# A nanobody against a DUF541 protein from Priestia

A glutamate projects from a helix of this DUF541 domain-containing protein from Priestia, placing a negative charge beside a patch of leucines. The starting nanobody was modelled across this surface. All the structures and binding outcomes described here came from computation, and none from measurement.

Target sequence: MNTMLLEGEGTAVMEPDQASLIIGIVTNNKSPVKAQEENTTRSHNVIRALKTLGISEQNIRTSSYSIYPRYDYIEGVSTLKDYEVQHLLLVTVKDLSLLGLVYETALENGATTTHSMRLSLSNTETTYEEALSNALLGVQHKARSLSKSIGVKVNPIPLKIVERRIEEGTVFTPFAQKALSAEGGPPIEKGELTITAYVKALFHYVY

Starting nanobody: QVQLQESGGGLVQAGGSLRLSCAASGNTSSLNIMGWYRQAPGKEREFVAAITGSGRTYYADSVKGRFTISRDNAKNTVYLQMNSLKPEDTAVYYCASPNPSYWGQGTQVTVSS

Co-folded model of the target and the binder:
Amino acid sequence: MNTMLLEGEGTAVMEPDQASLIIGIVTNNKSPVKAQEENTTRSHNVIRALKTLGISEQNIRTSSYSIYPRYDYIEGVSTLKDYEVQHLLLVTVKDLSLLGLVYETALENGATTTHSMRLSLSNTETTYEEALSNALLGVQHKARSLSKSIGVKVNPIPLKIVERRIEEGTVFTPFAQKALSAEGGPPIEKGELTITAYVKALFHYVY
Amino acid sequence: QVQLQESGGGLVQAGGSLRLSCAASGNTSSLNIMGWYRQAPGKEREFVAAITGSGRTYYADSVKGRFTISRDNAKNTVYLQMNSLKPEDTAVYYCASPNPSYWGQGTQVTVSS
Repeated sequence: MNTMLLEGEGTAVMEPDQASLIIGIVTNNKSPVKAQEENTTRSHNVIRALKTLGISEQNIRTSSYSIYPRYDYIEGVSTLKDYEVQHLLLVTVKDLSLLGLVYETALENGATTTHSMRLSLSNTETTYEEALSNALLGVQHKARSLSKSIGVKVNPIPLKIVERRIEEGTVFTPFAQKALSAEGGPPIEKGELTITAYVKALFHYVY
Repeated sequence: QVQLQESGGGLVQAGGSLRLSCAASGNTSSLNIMGWYRQAPGKEREFVAAITGSGRTYYADSVKGRFTISRDNAKNTVYLQMNSLKPEDTAVYYCASPNPSYWGQGTQVTVSS
């Protein structure tokens, strides 16, 4: 039987619709117990304030929690300075227009640092279906092109289609200005996220 | 210690307007961010609008362009002007501050079709 087995890929793009933030609570004290107690109080205040804004519990998670000594170095001699407790929260914000409010609320309630923000997608299924359709169109085009090169006629309707599902696409991380904007939050260039789909398709051809 | 009291709720026809007020009393110097939240029967409480001490405003997508939050610092009062009301806006509306977490007792808004 005269057949071609061809691979193709297709893409689709969409703008991100949510963000993940790292919000840090950092406390220092010569007593590690006191540094930890202060951190516990500030962390509870931050978490409670974010929940009051309507951020659900599943969107506020501890990313890391550490306690470590800090030293001063004077002429090669290390002297214990204090202890630092660092509690990092991973916060998912599902409405990008509220990013400024989340930042202001966290800082007012005891957060000491904010770390990298990452933009992402809440749902990729519709865009993946678009990418998959584009992949199929691409492999059909390849089949027609090859049939011209070898002097045959291809049926553009495949005998078989195999979807090859690959792990999720890349999340774009924008450069953000450090200062809050007039709209309450860092100015953000969203960019586009590319979703890719892959197919294999079997085509029948005749002379 | 702060107490928050909402007022201005009521029954209104779709397309109508209401203005909610949230009067703060007690040690109000600690209040900075103030917000409005709402809860329909059988649903979770949801964010509506917030205003910061610097005057920045934030709105849920469902109310943008229809609702306006404002504050009068001389009266320690926050307002929610609600225009073009829809039956979906029917809920108990709460005034709140996130730190310390203070909540009002709520005022009912009912929008009839």

Residues are numbered sequentially along each chain, without an antibody numbering scheme. The glutamate, target E104, faced the binder's CDR2 loop, while CDR3 lay against target R48, A49, T52, T105 and N109. Each variant was built on the reference, the leading design at that point, and compared with it.

## The CDR1 and CDR3 contacts

The first variant, I33->L + N99->D, came out far behind in the prediction. Binder I33 in CDR1 had rested against target T105 and E108, and N99 in CDR3 had hydrogen-bonded to target N109. The variant could not be placed reliably, so its contacts were unknown. Aspartate may have brought an unwelcome charge near E108, but the pairing left the cause open.

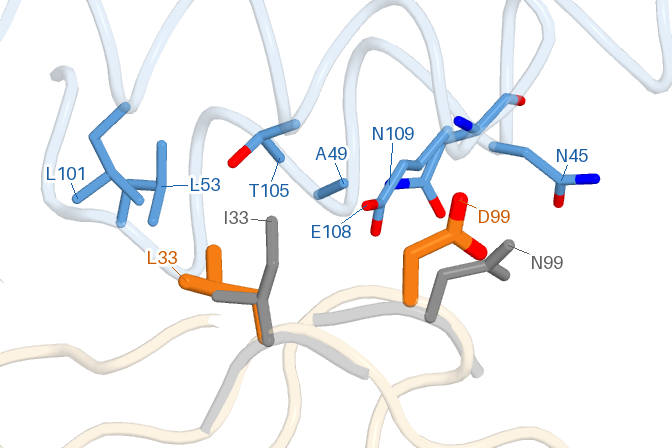
I33->L + N99->D is laid onto the earlier pose near target T105, E108 and N109, with old side chains gray, new ones orange and target residues blue. Only one of the repeated predictions is pictured each time, with dashes for its possible hydrogen bonds; a bond that most other predictions lack is treated as absent in the text.

I33->A + S97->N was predicted to diminish binding. Alanine removed most of the side chain that had met target T105 and E108, while asparagine enlarged a CDR3 residue that had only grazed target T52. With no dependable model of the complex, neither substitution could be singled out.

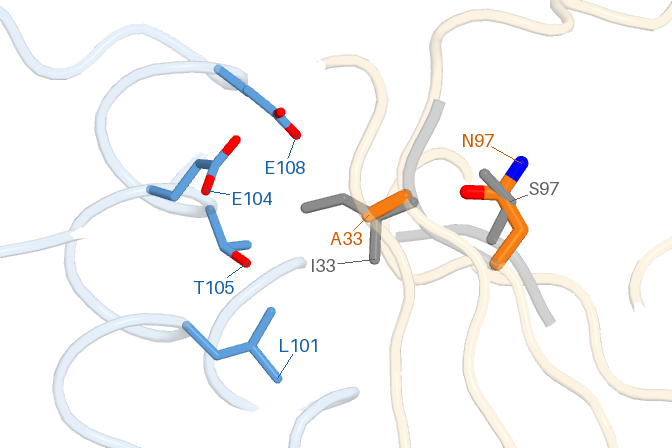
I33->A + S97->N is shown with target L101, E104, T105 and E108.

## CDR2 and the glutamate

With R56->H + S101->T, the design came out ahead in the prediction and became the reference. Binder R56 had formed a salt bridge with target E104 and touched G184. Histidine instead hydrogen-bonded to E104 and to the backbone of the target loop at A182, E183 and G184. Binder T52 and S54 also gained hydrogen bonds to E104. In CDR3, S101 had touched target R48 and hydrogen-bonded to target T52, whereas threonine only brushed them. The richer network around CDR2 was a plausible source of the gain, although the substitutions were not tried separately.

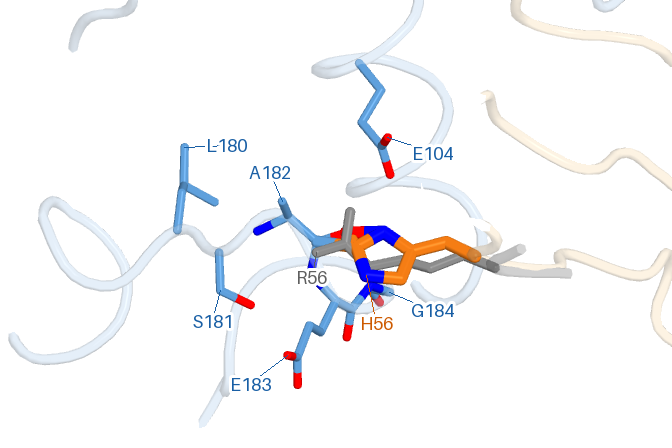
R56->H is shown with target E104 and the loop from L180 to G184.

Y58->L fell behind the new reference in the prediction. This CDR2 tyrosine had laid its ring over target G100 and L101 and hydrogen-bonded to E104. A glycine leaves room on a helix for a flat ring, and leucine offers neither that shape nor a hydroxyl. Either loss could have mattered, since the variant's position was unresolved.

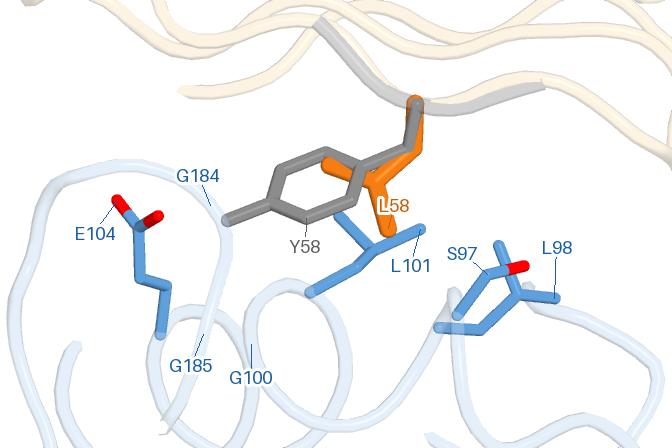
Y58->L is laid onto the earlier pose beside target G100, L101 and E104.

## Along the glutamate's helix

On its own, I33->L was predicted to diminish binding sharply. Binder I33 had touched target E104, T105 and E108 in the reference, and the variant had no trustworthy placement. Leucine matches isoleucine in size and hydrophobicity but branches farther from the backbone, which suggested that the position depended on shape.

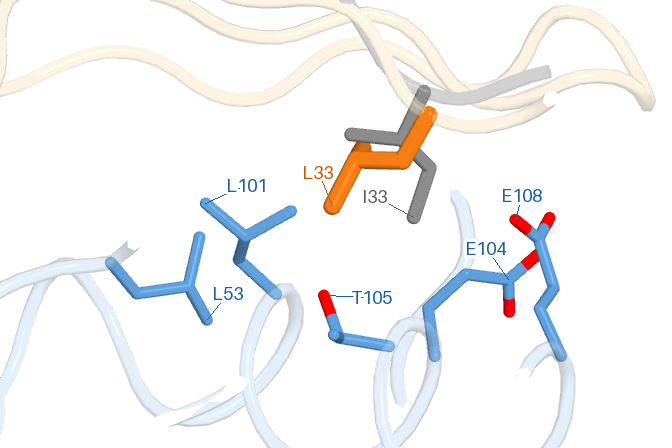
I33->L is shown with target L101, E104, T105 and E108.

Y58->A + N99->L came out well behind in the prediction. The binder gave up the ring over target G100 and L101, along with the groups that had hydrogen-bonded to E104 and N109. No clear pose emerged, and the loss could not be divided between the substitutions.

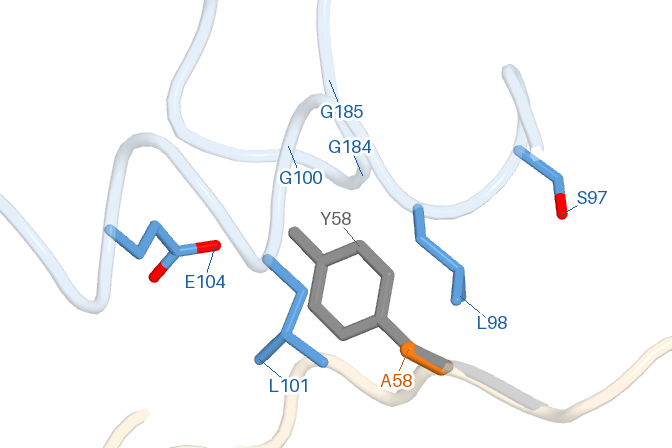
Y58->A is laid onto the earlier pose near target G100, L101 and E104.

For A50->Y, the prediction was a steep drop in binding. The methyl group of binder A50, in CDR2, had sat directly against target L101. Tyrosine was probably too large for that space, though the complex was too uncertain to show a clash.

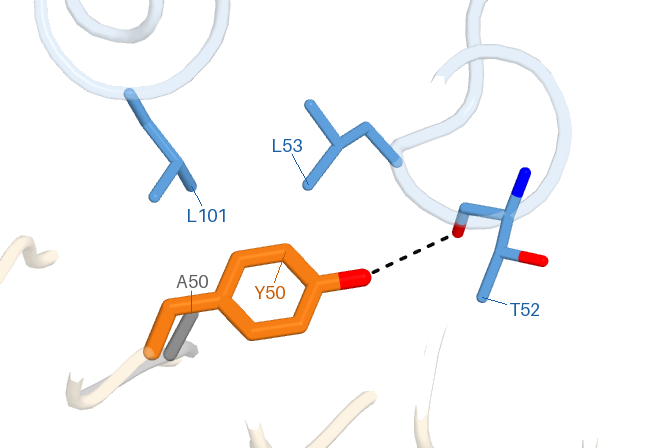
A50->Y is shown with target T52, L53 and L101.

I33->Y + N99->S also trailed far behind in the prediction, and its arrangement on the target was unclear. A large ring replaced the binder isoleucine lying along target E104, T105 and E108, while serine shortened the residue that had reached N45 and N109. Crowding at position 33 would fit the apparent need for a particular shape there.

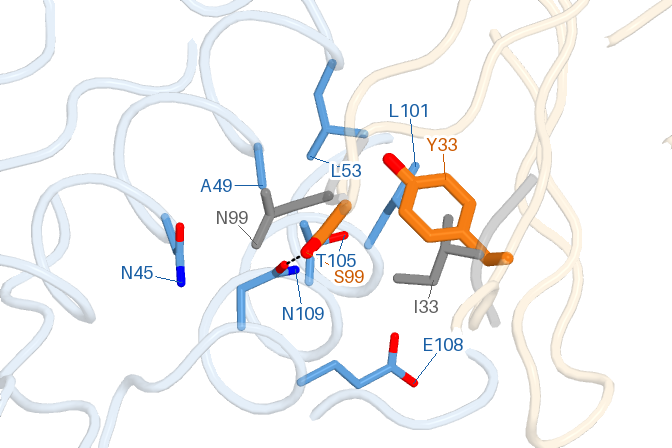
I33->Y + N99->S is shown with target N45, T105, E108 and N109.

Y58->F + N99->F was predicted to diminish binding greatly. The binder kept a ring at position 58 but lost the groups that had hydrogen-bonded to target E104 and N109. Without a credible pose, the missing polar groups could not be distinguished from the added bulk at 99.

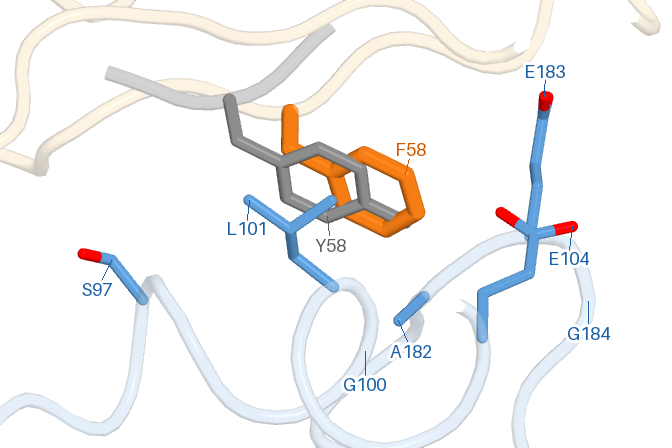
Y58->F is shown with target G100, L101, E104 and G184.

The variant S54->D + Y58->Q finished far behind in the prediction and could not be positioned with confidence. Both original CDR2 residues had hydrogen-bonded to target E104. Aspartate would be expected to repel that glutamate, and glutamine, although polar, lacks the ring that had covered G100 and L101.

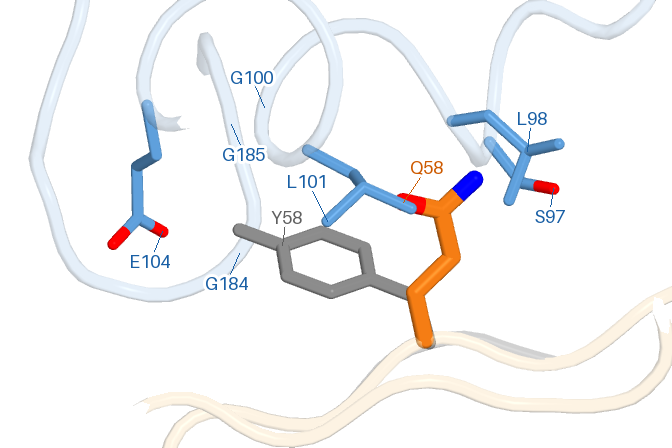
Y58->Q is laid onto the earlier pose beside target G100, L101 and E104.

## CDR3 against the helices

N99->S alone left predicted binding essentially unchanged, and the reference was retained. Serine kept the hydrogen bond to target N109 but lost asparagine's packing against N45 and N109. Elsewhere, binder P98 reached target L53, while H56 lost some of its hold on A182 and E183. This tolerance pointed to the tyrosine as the likely liability in I33->Y + N99->S.

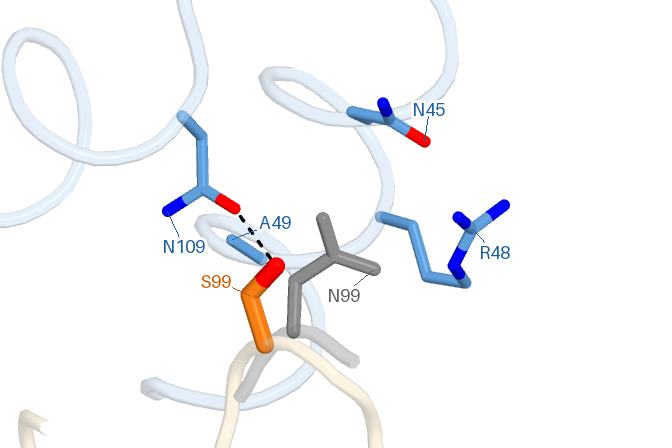
N99->S is shown with target N45, R48, A49 and N109.

P98->L was predicted to boost binding and was carried forward. The CDR3 proline had touched target A49 and T52, whereas leucine lay against target T52 and T105. Binder F47 gained contact with target L53, and N99 now leaned on E108 and hydrogen-bonded to its backbone. Binder N32 lost its hydrogen bond to E108, and Y37 lost its contacts with target L53 and the backbone of target T52. A longer nonpolar side chain may have fitted better between the helices, or removing proline may have let the loop settle differently.

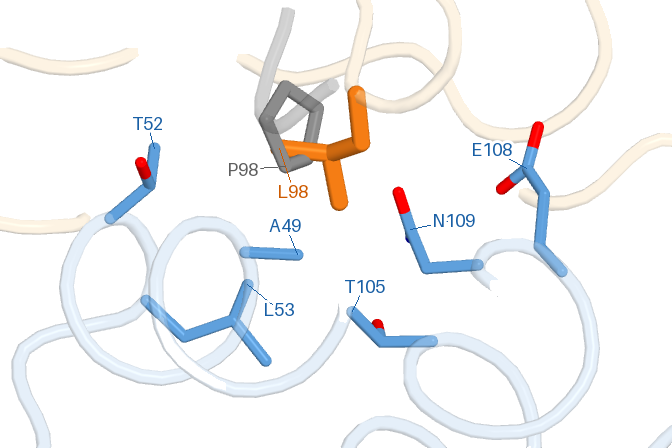
P98->L is shown with target A49, T52, L53 and T105.

When N99->S was made on this reference, it came out behind in the prediction. Serine kept the hydrogen bond to the backbone of target E108 but no longer nestled against E108 and N109. Binder N32 regained its bond to E108, and binder L98 took over from F47 in touching target L53. Asparagine's extra reach apparently mattered more beside the leucine, a reminder that a neutral substitution may not stay neutral once its neighbour changes.

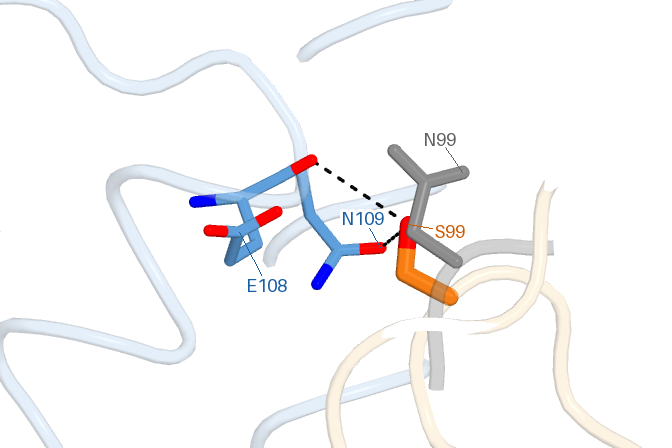
N99->S is shown with target E108 and N109.

## The CDR2 and CDR3 contacts together

Y58->F by itself was predicted to diminish binding severely, and it yielded no reliable complex. Phenylalanine retained the ring that had covered target G100 and L101 and lacked only the hydroxyl. This was the clearest sign that the hydrogen bond to E104 mattered, and it fitted the losses with leucine, alanine and glutamine at this position.

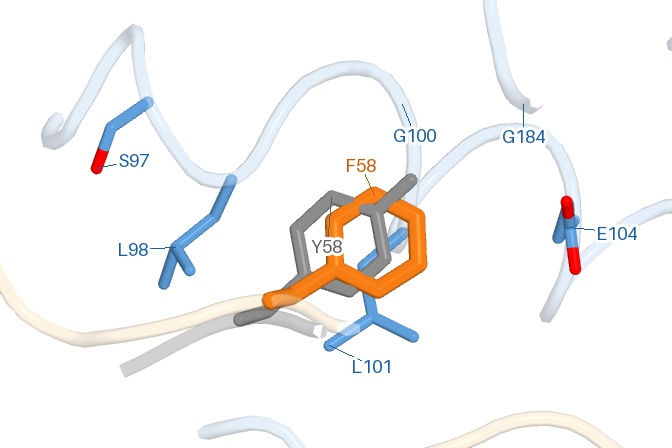
Y58->F is shown with target G100, L101 and E104.

H56->K + L98->R came out a long way behind in the prediction. Binder H56 had hydrogen-bonded to target E104 and touched E183, and binder L98 had lain against target T52 and T105. Lysine might seem suited to the glutamates, but arginine put a charge at a largely nonpolar contact near target R48. The pose was uncertain, and either substitution could have been responsible.

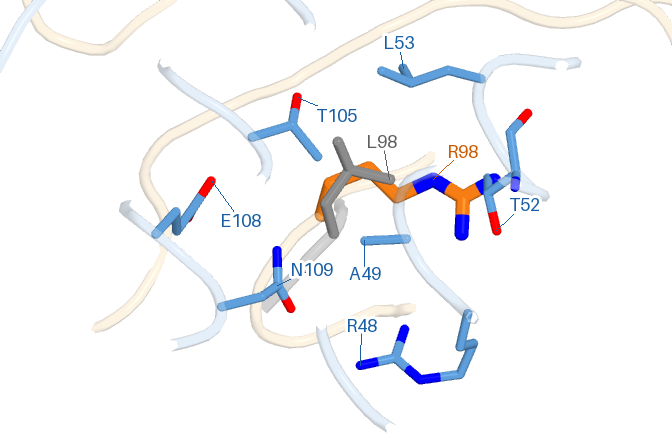
L98->R is laid onto the earlier pose among target R48, A49, T52, L53 and T105.

The prediction put T52->V + T101->H ahead, and both substitutions were kept. Binder T52 in CDR2 was by then touching target E104 without a hydrogen bond, and the similarly shaped valine preserved that contact. In CDR3, histidine lay against target R48, to which threonine had hydrogen-bonded. Binder N32 recovered its bond to E108, binder L98 shifted from target T105 to A49 and L53, and H56 lost its bond to E104. These exchanges did not clearly explain the gain or assign it to either substitution.

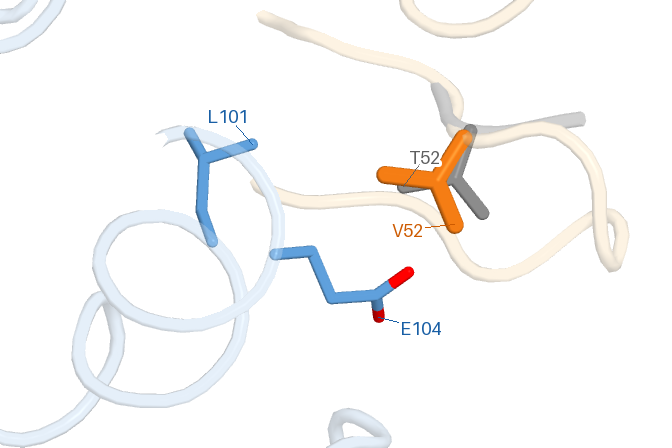
T52->V is shown with target L101 and E104.

## The assembled interface

This last variant was the best overall and came out far ahead of the start in the prediction, with moderate confidence in its modelled interface. Relative to the starting nanobody, it carried T52->V + R56->H + P98->L + S101->H.

Final nanobody: QVQLQESGGGLVQAGGSLRLSCAASGNTSSLNIMGWYRQAPGKEREFVAAIVGSGHTYYADSVKGRFTISRDNAKNTVYLQMNSLKPEDTAVYYCASLNPHYWGQGTQVTVSS

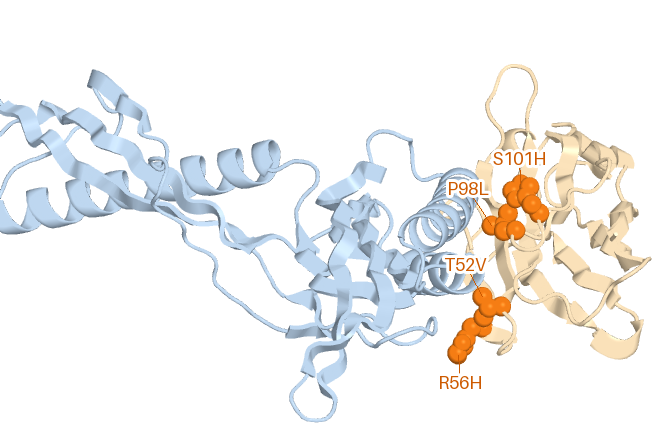
The final complex is shown with the target pale blue, the binder pale orange and the side chains that differ from the start as orange spheres.

## What the site asks of a binder

The predictions favor tyrosine at binder position 58, with its ring over target G100 and L101 and its hydroxyl on E104. They also favor isoleucine at 33 along the same helix and a small residue at 50 against target L101. In CDR3, they favor leucine at 98, facing target A49, T52 and L53, together with asparagine at 99 beside E108 and N109.

Valine at binder position 52 and histidines at 56 and 101 belonged to favored pairs, so their individual value remained uncertain. Framework residues Y37, F47 and W103 covered the patch around target T52, L53, L98 and L101 but were never varied.

The predictions argue against removing the hydroxyl at 58, reshaping the side chain at 33, adding a large ring at 50, or shortening 99 once leucine occupies 98. On the weaker evidence of paired substitutions, they also discourage acidic residues near target E104 and E108 and arginine at binder position 98.